# Shaping a minibinder against the ATP synthase epsilon chain

The starting design was a helical minibinder of 77 residues, modelled against the ATP synthase epsilon chain from Myxococcia.

Target sequence: MDTDLATGPLRSGVLRLDVVTPAGVAVRKDVDQVEAPSVDGEFGVLPGHLPLLAALRAGVVRYRSEGKTFVLAVGAGFAEAGGDAMTILTDRCLDAKDVDLAKTRTDLDAASKKLDAFAGAQEGAEFEELSRSVQWFQAQLEAARESGRG

Starting binder sequence: MSKREQQKELLEILIRLMEKGAKYSGDSEEFTEKLARLMAILLKNFSEEERKEAIEKVIKIFKENGKNPEVIEELLE

The two are predicted to dock like this:
Amino acid sequence: MDTDLATGPLRSGVLRLDVVTPAGVAVRKDVDQVEAPSVDGEFGVLPGHLPLLAALRAGVVRYRSEGKTFVLAVGAGFAEAGGDAMTILTDRCLDAKDVDLAKTRTDLDAASKKLDAFAGAQEGAEFEELSRSVQWFQAQLEAARESGRG
Amino acid sequence: MSKREQQKELLEILIRLMEKGAKYSGDSEEFTEKLARLMAILLKNFSEEERKEAIEKVIKIFKENGKNPEVIEELLE
């Protein structure tokens, strides 16, 4: 049971995961590993990970705890990892089991139509916020799909 | 993208998250405090003038949304 973990003698084989949003702490849990959606691709964190700061895109966070895999949708943000701790700072977080598939599909369709019909240059604050909304709804559907729903 | 442009993009993302915290209708203290610590780390890669400009921008955002900017103001020290 010791081959895939960092073998540091002071680590318990767990990583303290905090996912923090403006509304508060969405997740605070000791986990075995976390996978997160960096802007450059997915990356994994285990206990004892070297210091890391990464920008996150909207997408799926996965973590393992007590033999189970849990799936979250997150908005854009940051991940900071080091030692036996990892903090995700994001504006939005939703457990995949709590995704309302019908509503999210409707919201995605509406947001996508607004984005497709966007007048003016495809840049600037309004365009970017609409684009982020689309990405958020897509992240929710991806999370639900990965958790065996939808 | 150059390292400099990547650092500026990261700072813009951080400022946007600060704005989300400032616009939240309730208490975002833990979120804001953790972002401020991260901001201090990122700003080490910027000139003193750029650092002051970024911090003052976030202070203004907090004040405009009726929030206490104390944790961000401490970054000017």

The binder laid its first two helices across the target's strands. On helix 1, Leu10, Ile13, Leu14 and Leu17 gathered around target Phe78. On helix 2, Phe31, Lys34, Leu35 and Leu38 met target Leu89. Binder Lys20, Glu30 and Arg37 formed salt bridges with target Glu129, Arg28 and Glu80, respectively.

All structures were predicted, and each outcome came from comparing computed interfaces, with nothing measured. Each variant was made from, and judged against, the best design so far, called the template.

## 1. Phe31 to Met

Binder Phe31 sat against target Val20, Thr21, Pro22, Leu89 and Thr90. Methionine here was predicted to be strongly deleterious. The model could no longer place the binder reliably, perhaps because a flexible chain could not replace a broad ring on this largely nonpolar patch.

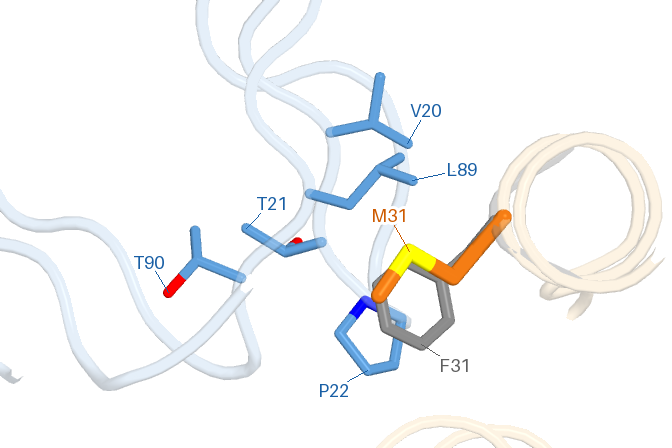
Phe31 to Met, with the old side chain gray, the new one orange, and target Val20, Thr21, Pro22, Leu89 and Thr90 blue. Throughout, dashed lines are the polar contacts of just the one model drawn; only those that persist from model to model count as bonds in the text.

## 2. Arg16 to Phe, Leu17 to Met, Tyr24 to Phe, Leu42 to Lys

Binder Arg16 lay against target Arg132, Leu17 against Gly77 and Phe78, and Tyr24 against Pro22 and Ala23, while Leu42 had no lasting partner. Together the mutations were predicted to be neutral, so the template stayed.

Phe16 added target Asp91, Met17 exchanged Phe78 for Leu89 and Thr90, Phe24 kept its neighbours, and Lys42 reached Leu53. Binder Leu10 lost target Ala55. Gains and losses may have cancelled.

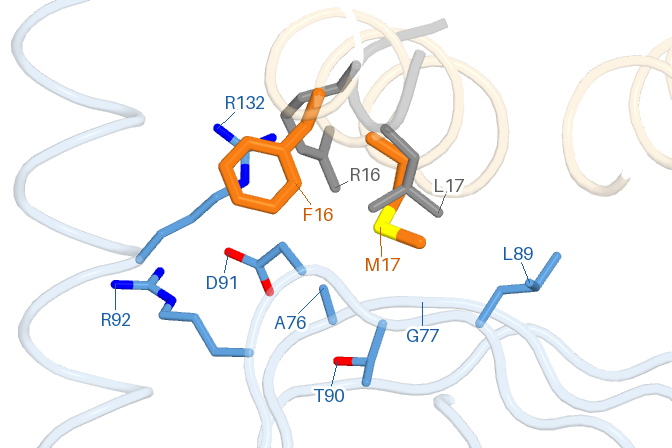
Leu17 to Met and Arg16 to Phe, near target Gly77, Leu89, Thr90, Asp91 and Arg132.

## 3. Phe31 to Arg

Arginine replaced the binder ring lying between target Pro22 and Leu89. By the model, this variant was far less likely to bind. No dependable pose emerged, plausibly because burying a charge among nonpolar groups is costly.

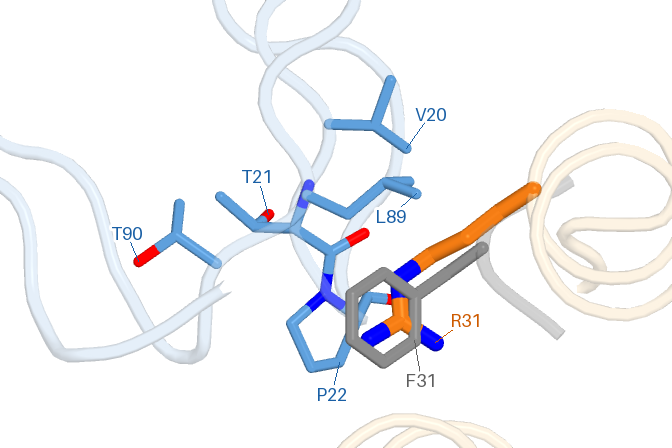
Phe31 to Arg, with target Val20, Thr21, Pro22, Leu89 and Thr90.

## 4. Leu10 to Met

Leu10, on binder helix 1, touched target Ala55 and Phe78. Methionine was expected to enhance affinity, and this variant became the template. Met10 kept both partners and added target Leu53, so its longer reach may explain the gain in this setting.

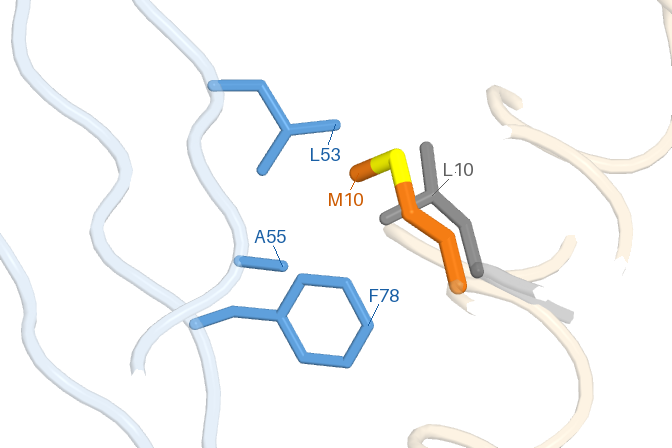
Leu10 to Met, beside target Leu53, Ala55 and Phe78.

## 5. Leu17 to Ala

Binder Leu17 now rested on target Gly77, Phe78 and Asp91. Shortening it to alanine was expected to reduce affinity sharply. Ala17 held no persistent contact and the binder shifted, suggesting that leucine's bulk helped seat helix 1.

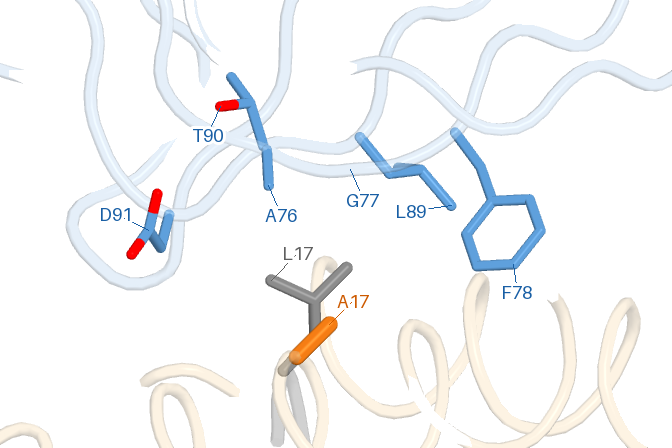
Leu17 to Ala, near target Gly77, Phe78 and Asp91.

## 6. Leu14 to Tyr

Binder Leu14 leaned on target Phe78. Tyrosine was predicted to be deleterious. It still met Phe78, and binder Ile13 and Leu17 gained target Gly77 and Thr90, respectively, but binder Lys34 came near the likewise positive target Arg28. That repulsion may have contributed, though the contacts gave no clear explanation.

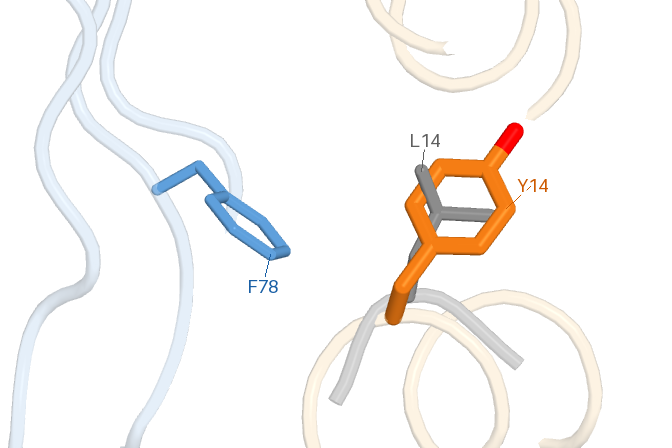
Leu14 to Tyr, beside target Phe78.

## 7. Gly21 to Tyr

Gly21, on binder helix 1, only grazed target Pro22. Tyrosine made binding much less likely in the model. No convincing arrangement was found, probably because the ring needed more room than this spot offered.

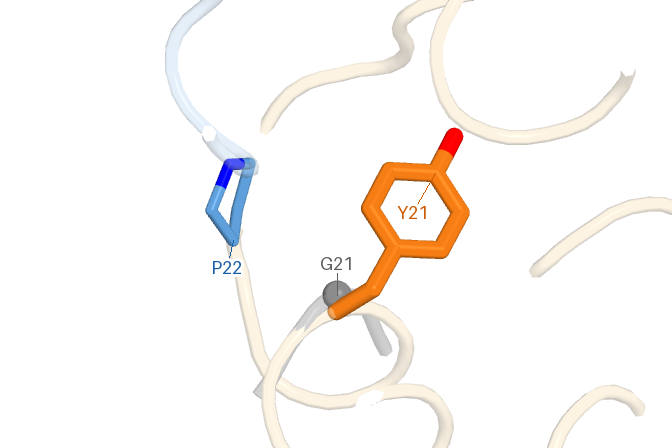
Gly21 to Tyr, beside target Pro22.

## 8. Leu17 to Phe

Phenylalanine replaced the binder leucine touching target Gly77, Phe78 and Asp91. The predicted effect was strongly deleterious. Phe17 gained target Ala76 and Thr90 but left Phe78. Binder Phe31 lost target Thr90, while binder Lys20 gained a salt bridge to target Asp91. The larger ring may have disturbed the neighbouring packing.

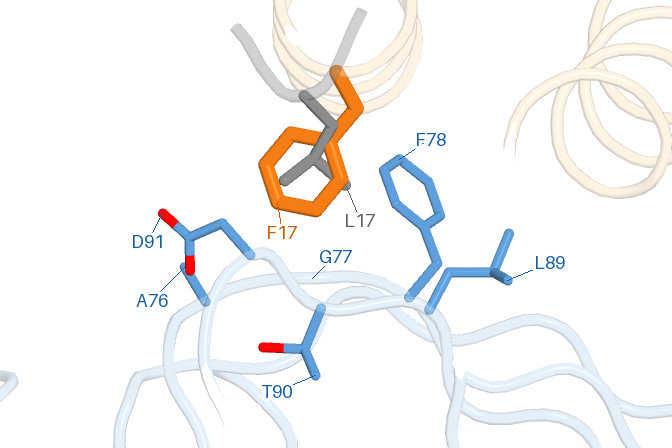
Leu17 to Phe, near target Ala76, Gly77, Phe78, Thr90 and Asp91.

## 9. Met10 to Leu, Glu19 to Ala, Phe31 to Tyr, Leu43 to Val

Binder Met10 touched target Leu53, Ala55 and Phe78, and Phe31 spanned the patch from Pro22 to Leu89. Binder Glu19 and Leu43 had no regular target partners. This combination was expected to reduce affinity greatly.

Leu10 gave up target Leu53, and Tyr31 lost Leu89 and Thr90. Tyrosine's hydroxyl may have suited that patch poorly, but the variant also undid an earlier gain, so no single mutation could be blamed.

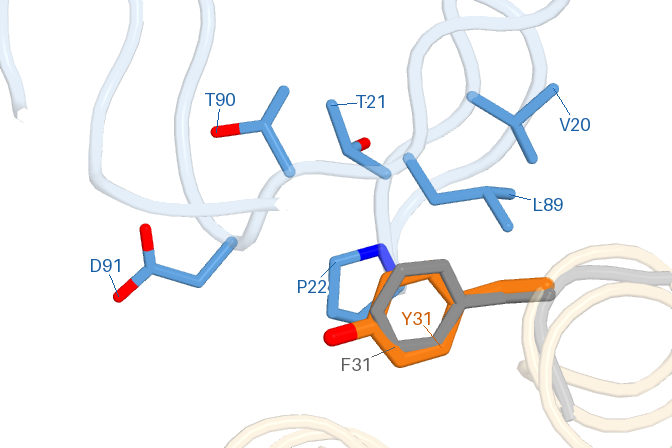
Phe31 to Tyr, with target Val20, Pro22, Leu89 and Thr90.

## 10. Leu35 to Pro

Leu35, within binder helix 2, contacted target Leu89. Proline was predicted to be highly deleterious. The binder's placement became uncertain, likely because proline lacks the backbone hydrogen a helix needs for its regular hydrogen bonds.

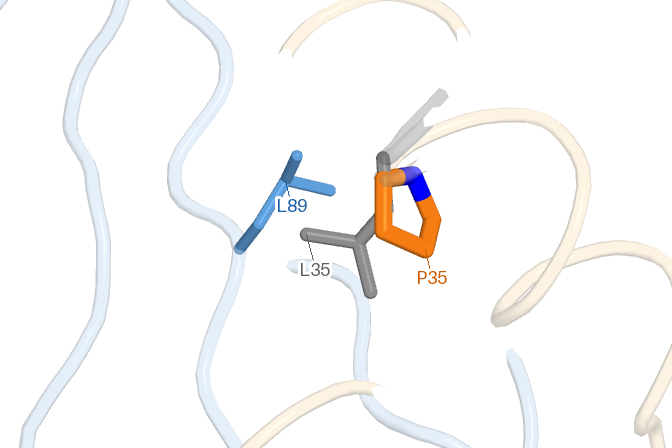
Leu35 to Pro, laid onto the template's pose beside target Leu89.

## 11. Lys20 to Ala

Binder Lys20 touched target Asp91 and formed a salt bridge with Glu129. Alanine was predicted to be beneficial and joined Met10 in the template.

Ala20 merely brushed target Pro22 and Asp91, but binder Ile13 and Leu17 gained target Gly77 and Thr90, respectively. A small side chain may have let helix 1 settle better, outweighing the lost salt bridge.

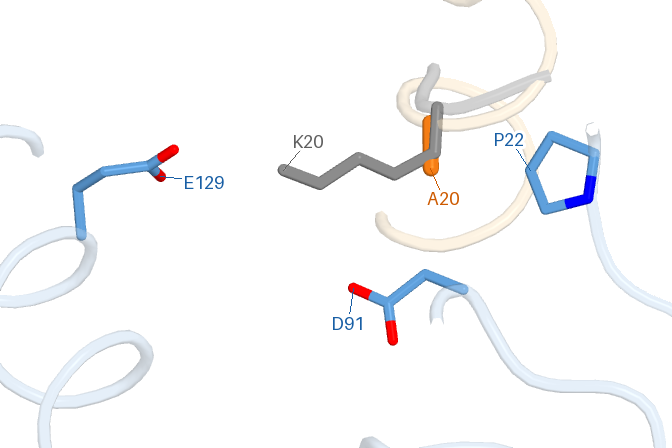
Lys20 to Ala, with target Pro22, Asp91 and Glu129.

## 12. Glu64 to Asp

Glu64, on binder helix 3, lay away from the target. Aspartate was predicted to be neutral and was not kept. It also made no contact, consistent with a conservative change outside the interface.

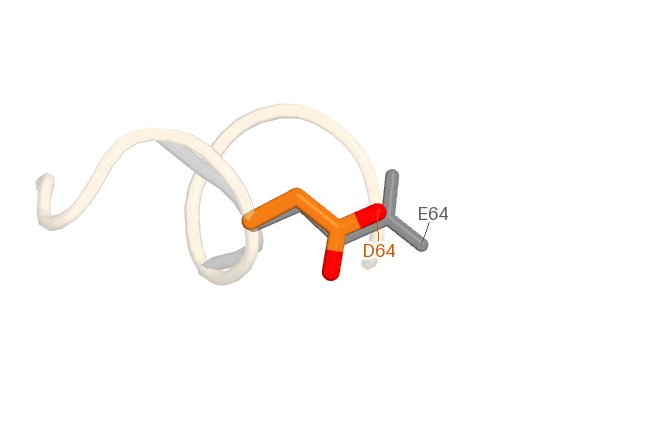
Glu64 to Asp, with no target residue near enough to draw.

## 13. Ala20 to Arg

Binder Ala20 lightly touched target Pro22 and Asp91. With arginine, the design was far less likely to bind, by the model. Arg20 formed salt bridges with target Asp91 and Glu129 but also approached Arg92 and Arg132, and binder Leu17 lost target Thr90. Bulk and repulsion probably outweighed the attractions.

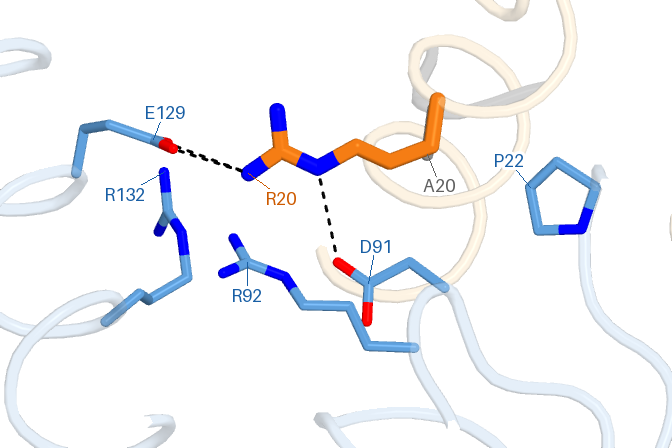
Ala20 to Arg, with target Asp91, Arg92, Glu129 and Arg132.

## 14. Arg16 to Tyr

Binder Arg16 lay against target Arg132, bringing positive charges together. Tyrosine had a neutral predicted effect, leaving the template unchanged. Tyr16 touched target Arg132 and hydrogen bonded to Asp91. The contacts did not explain why this apparently better chemistry brought no gain.

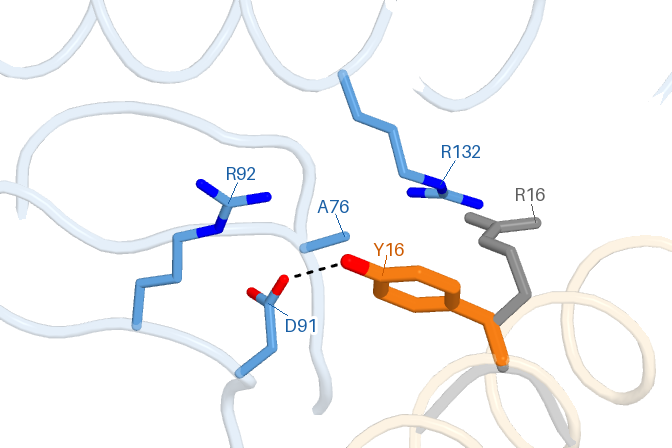
Arg16 to Tyr, with target Ala76, Asp91, Arg92 and Arg132.

## 15. Ile41 to Leu

Ile41, on binder helix 2, just reached target Glu80. Leucine was expected to leave affinity about the same and was not adopted. The faint contact disappeared, suggesting it had mattered little.

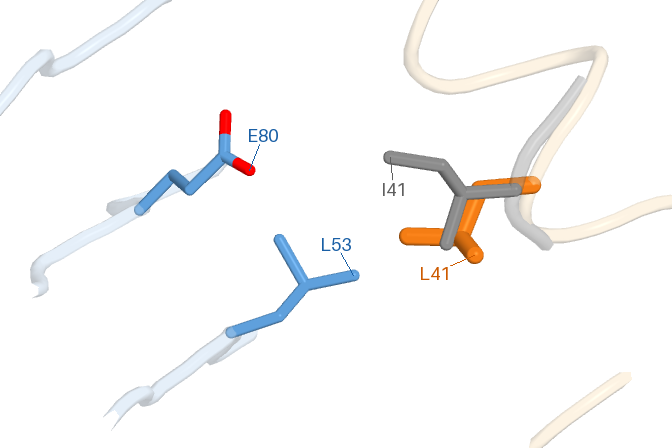
Ile41 to Leu, near target Leu53 and Glu80.

## 16. Met10 to Glu, Ile13 to Leu, Arg16 to Tyr, Tyr24 to Ser

Binder Met10 touched target Leu53 and Phe78, Ile13 met Gly77 and Phe78, Arg16 faced Arg132, and the loop residue Tyr24 covered Pro22 and Ala23. The set was predicted to be beneficial, and all four mutations entered the template.

Glu10 retained only target Phe78, while Leu13 added Ala76. Tyr16 hydrogen bonded to target Asp91, and Ser24 took over from binder Ser28 in bonding to the backbone of target Pro22. Binder Leu42 gained target Phe78, and binder Glu30 gained target Val20 while nearing the like-charged Asp18. Better packing and hydrogen bonding may have combined, but no mutation could take sole credit, and Tyr16 alone had been neutral.

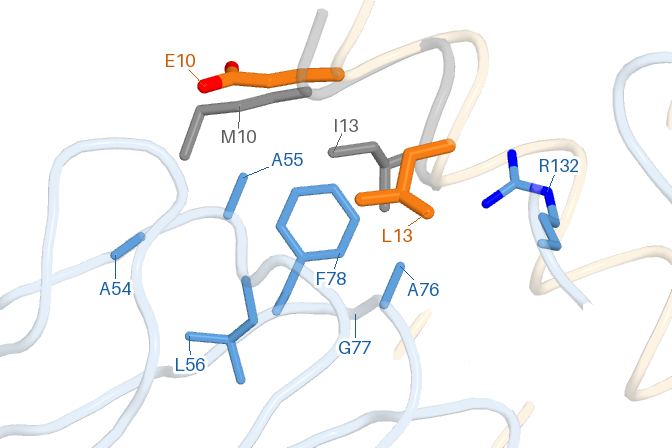
Ile13 to Leu and Met10 to Glu, near target Ala55, Ala76, Gly77 and Phe78.

## 17. Glu10 to Met, Asp27 to Thr, Leu35 to Ile, Leu42 to Met

Binder Glu10 and Leu42 touched target Phe78, Leu35 met Leu89, and the loop residue Asp27 skimmed target Thr21 through Gly24. These mutations were expected to reduce affinity and were dropped.

Met10 regained target Leu53 and Ile35 kept Leu89, but Met42 lost Phe78 and Thr27 grazed only Pro22. Binder Ser24 lost its hydrogen bond, and Phe31 lost target Thr90. These losses may explain the decline, though none was tested separately.

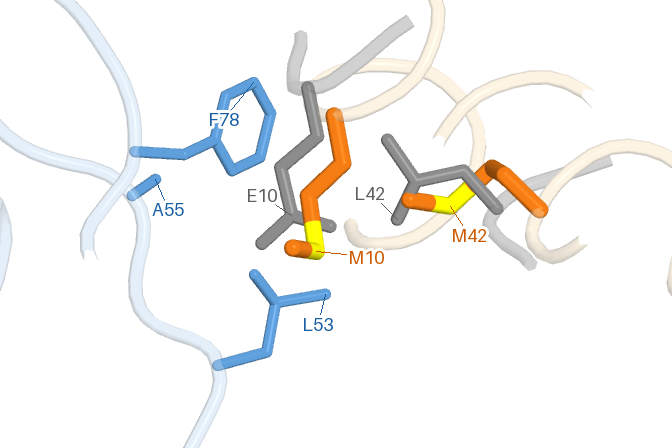
Glu10 to Met and Leu42 to Met, with target Leu53, Ala55 and Phe78.

## What the target wants

Variant 16 was the best design, predicted to be far more likely to bind than the start. It carried Leu10 to Glu, Ile13 to Leu, Arg16 to Tyr, Lys20 to Ala and Tyr24 to Ser.

Final binder sequence: MSKREQQKEELELLIYLMEAGAKSSGDSEEFTEKLARLMAILLKNFSEEERKEAIEKVIKIFKENGKNPEVIEELLE

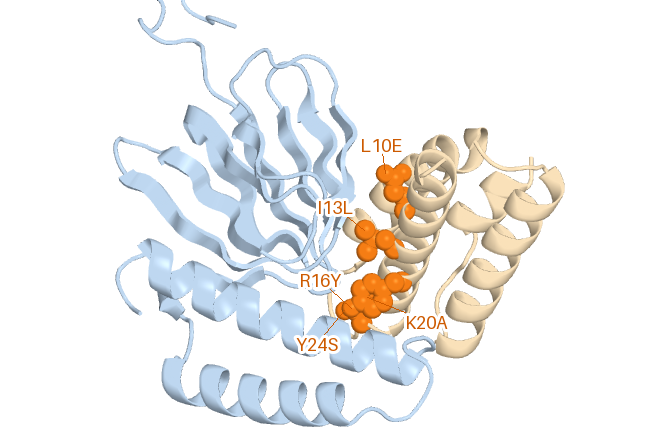
The final complex, with the target pale blue, the binder pale orange and side chains differing from the start as orange spheres.

The predictions favored a closely fitted hydrophobic core: binder Phe31 between target Pro22 and Leu89, a medium-sized nonpolar residue such as leucine at binder position 17, and leucines at 13, 14, 35, 38 and 42 over target Phe78 and Leu89. At the rim, they favored alanine over long positive side chains at binder position 20. Binder Tyr16 and Ser24 supplied hydrogen bonds to target Asp91 and Pro22, but were favored only within a set. Binder position 10 accepted methionine or, in that same set, glutamate.

The predictions argued against replacing binder Phe31, shrinking Leu17, placing rings at 14, 17 or 21, and putting proline at 35. They also disfavored arginine at 20, where extra salt bridges came with nearby positive charges on the target.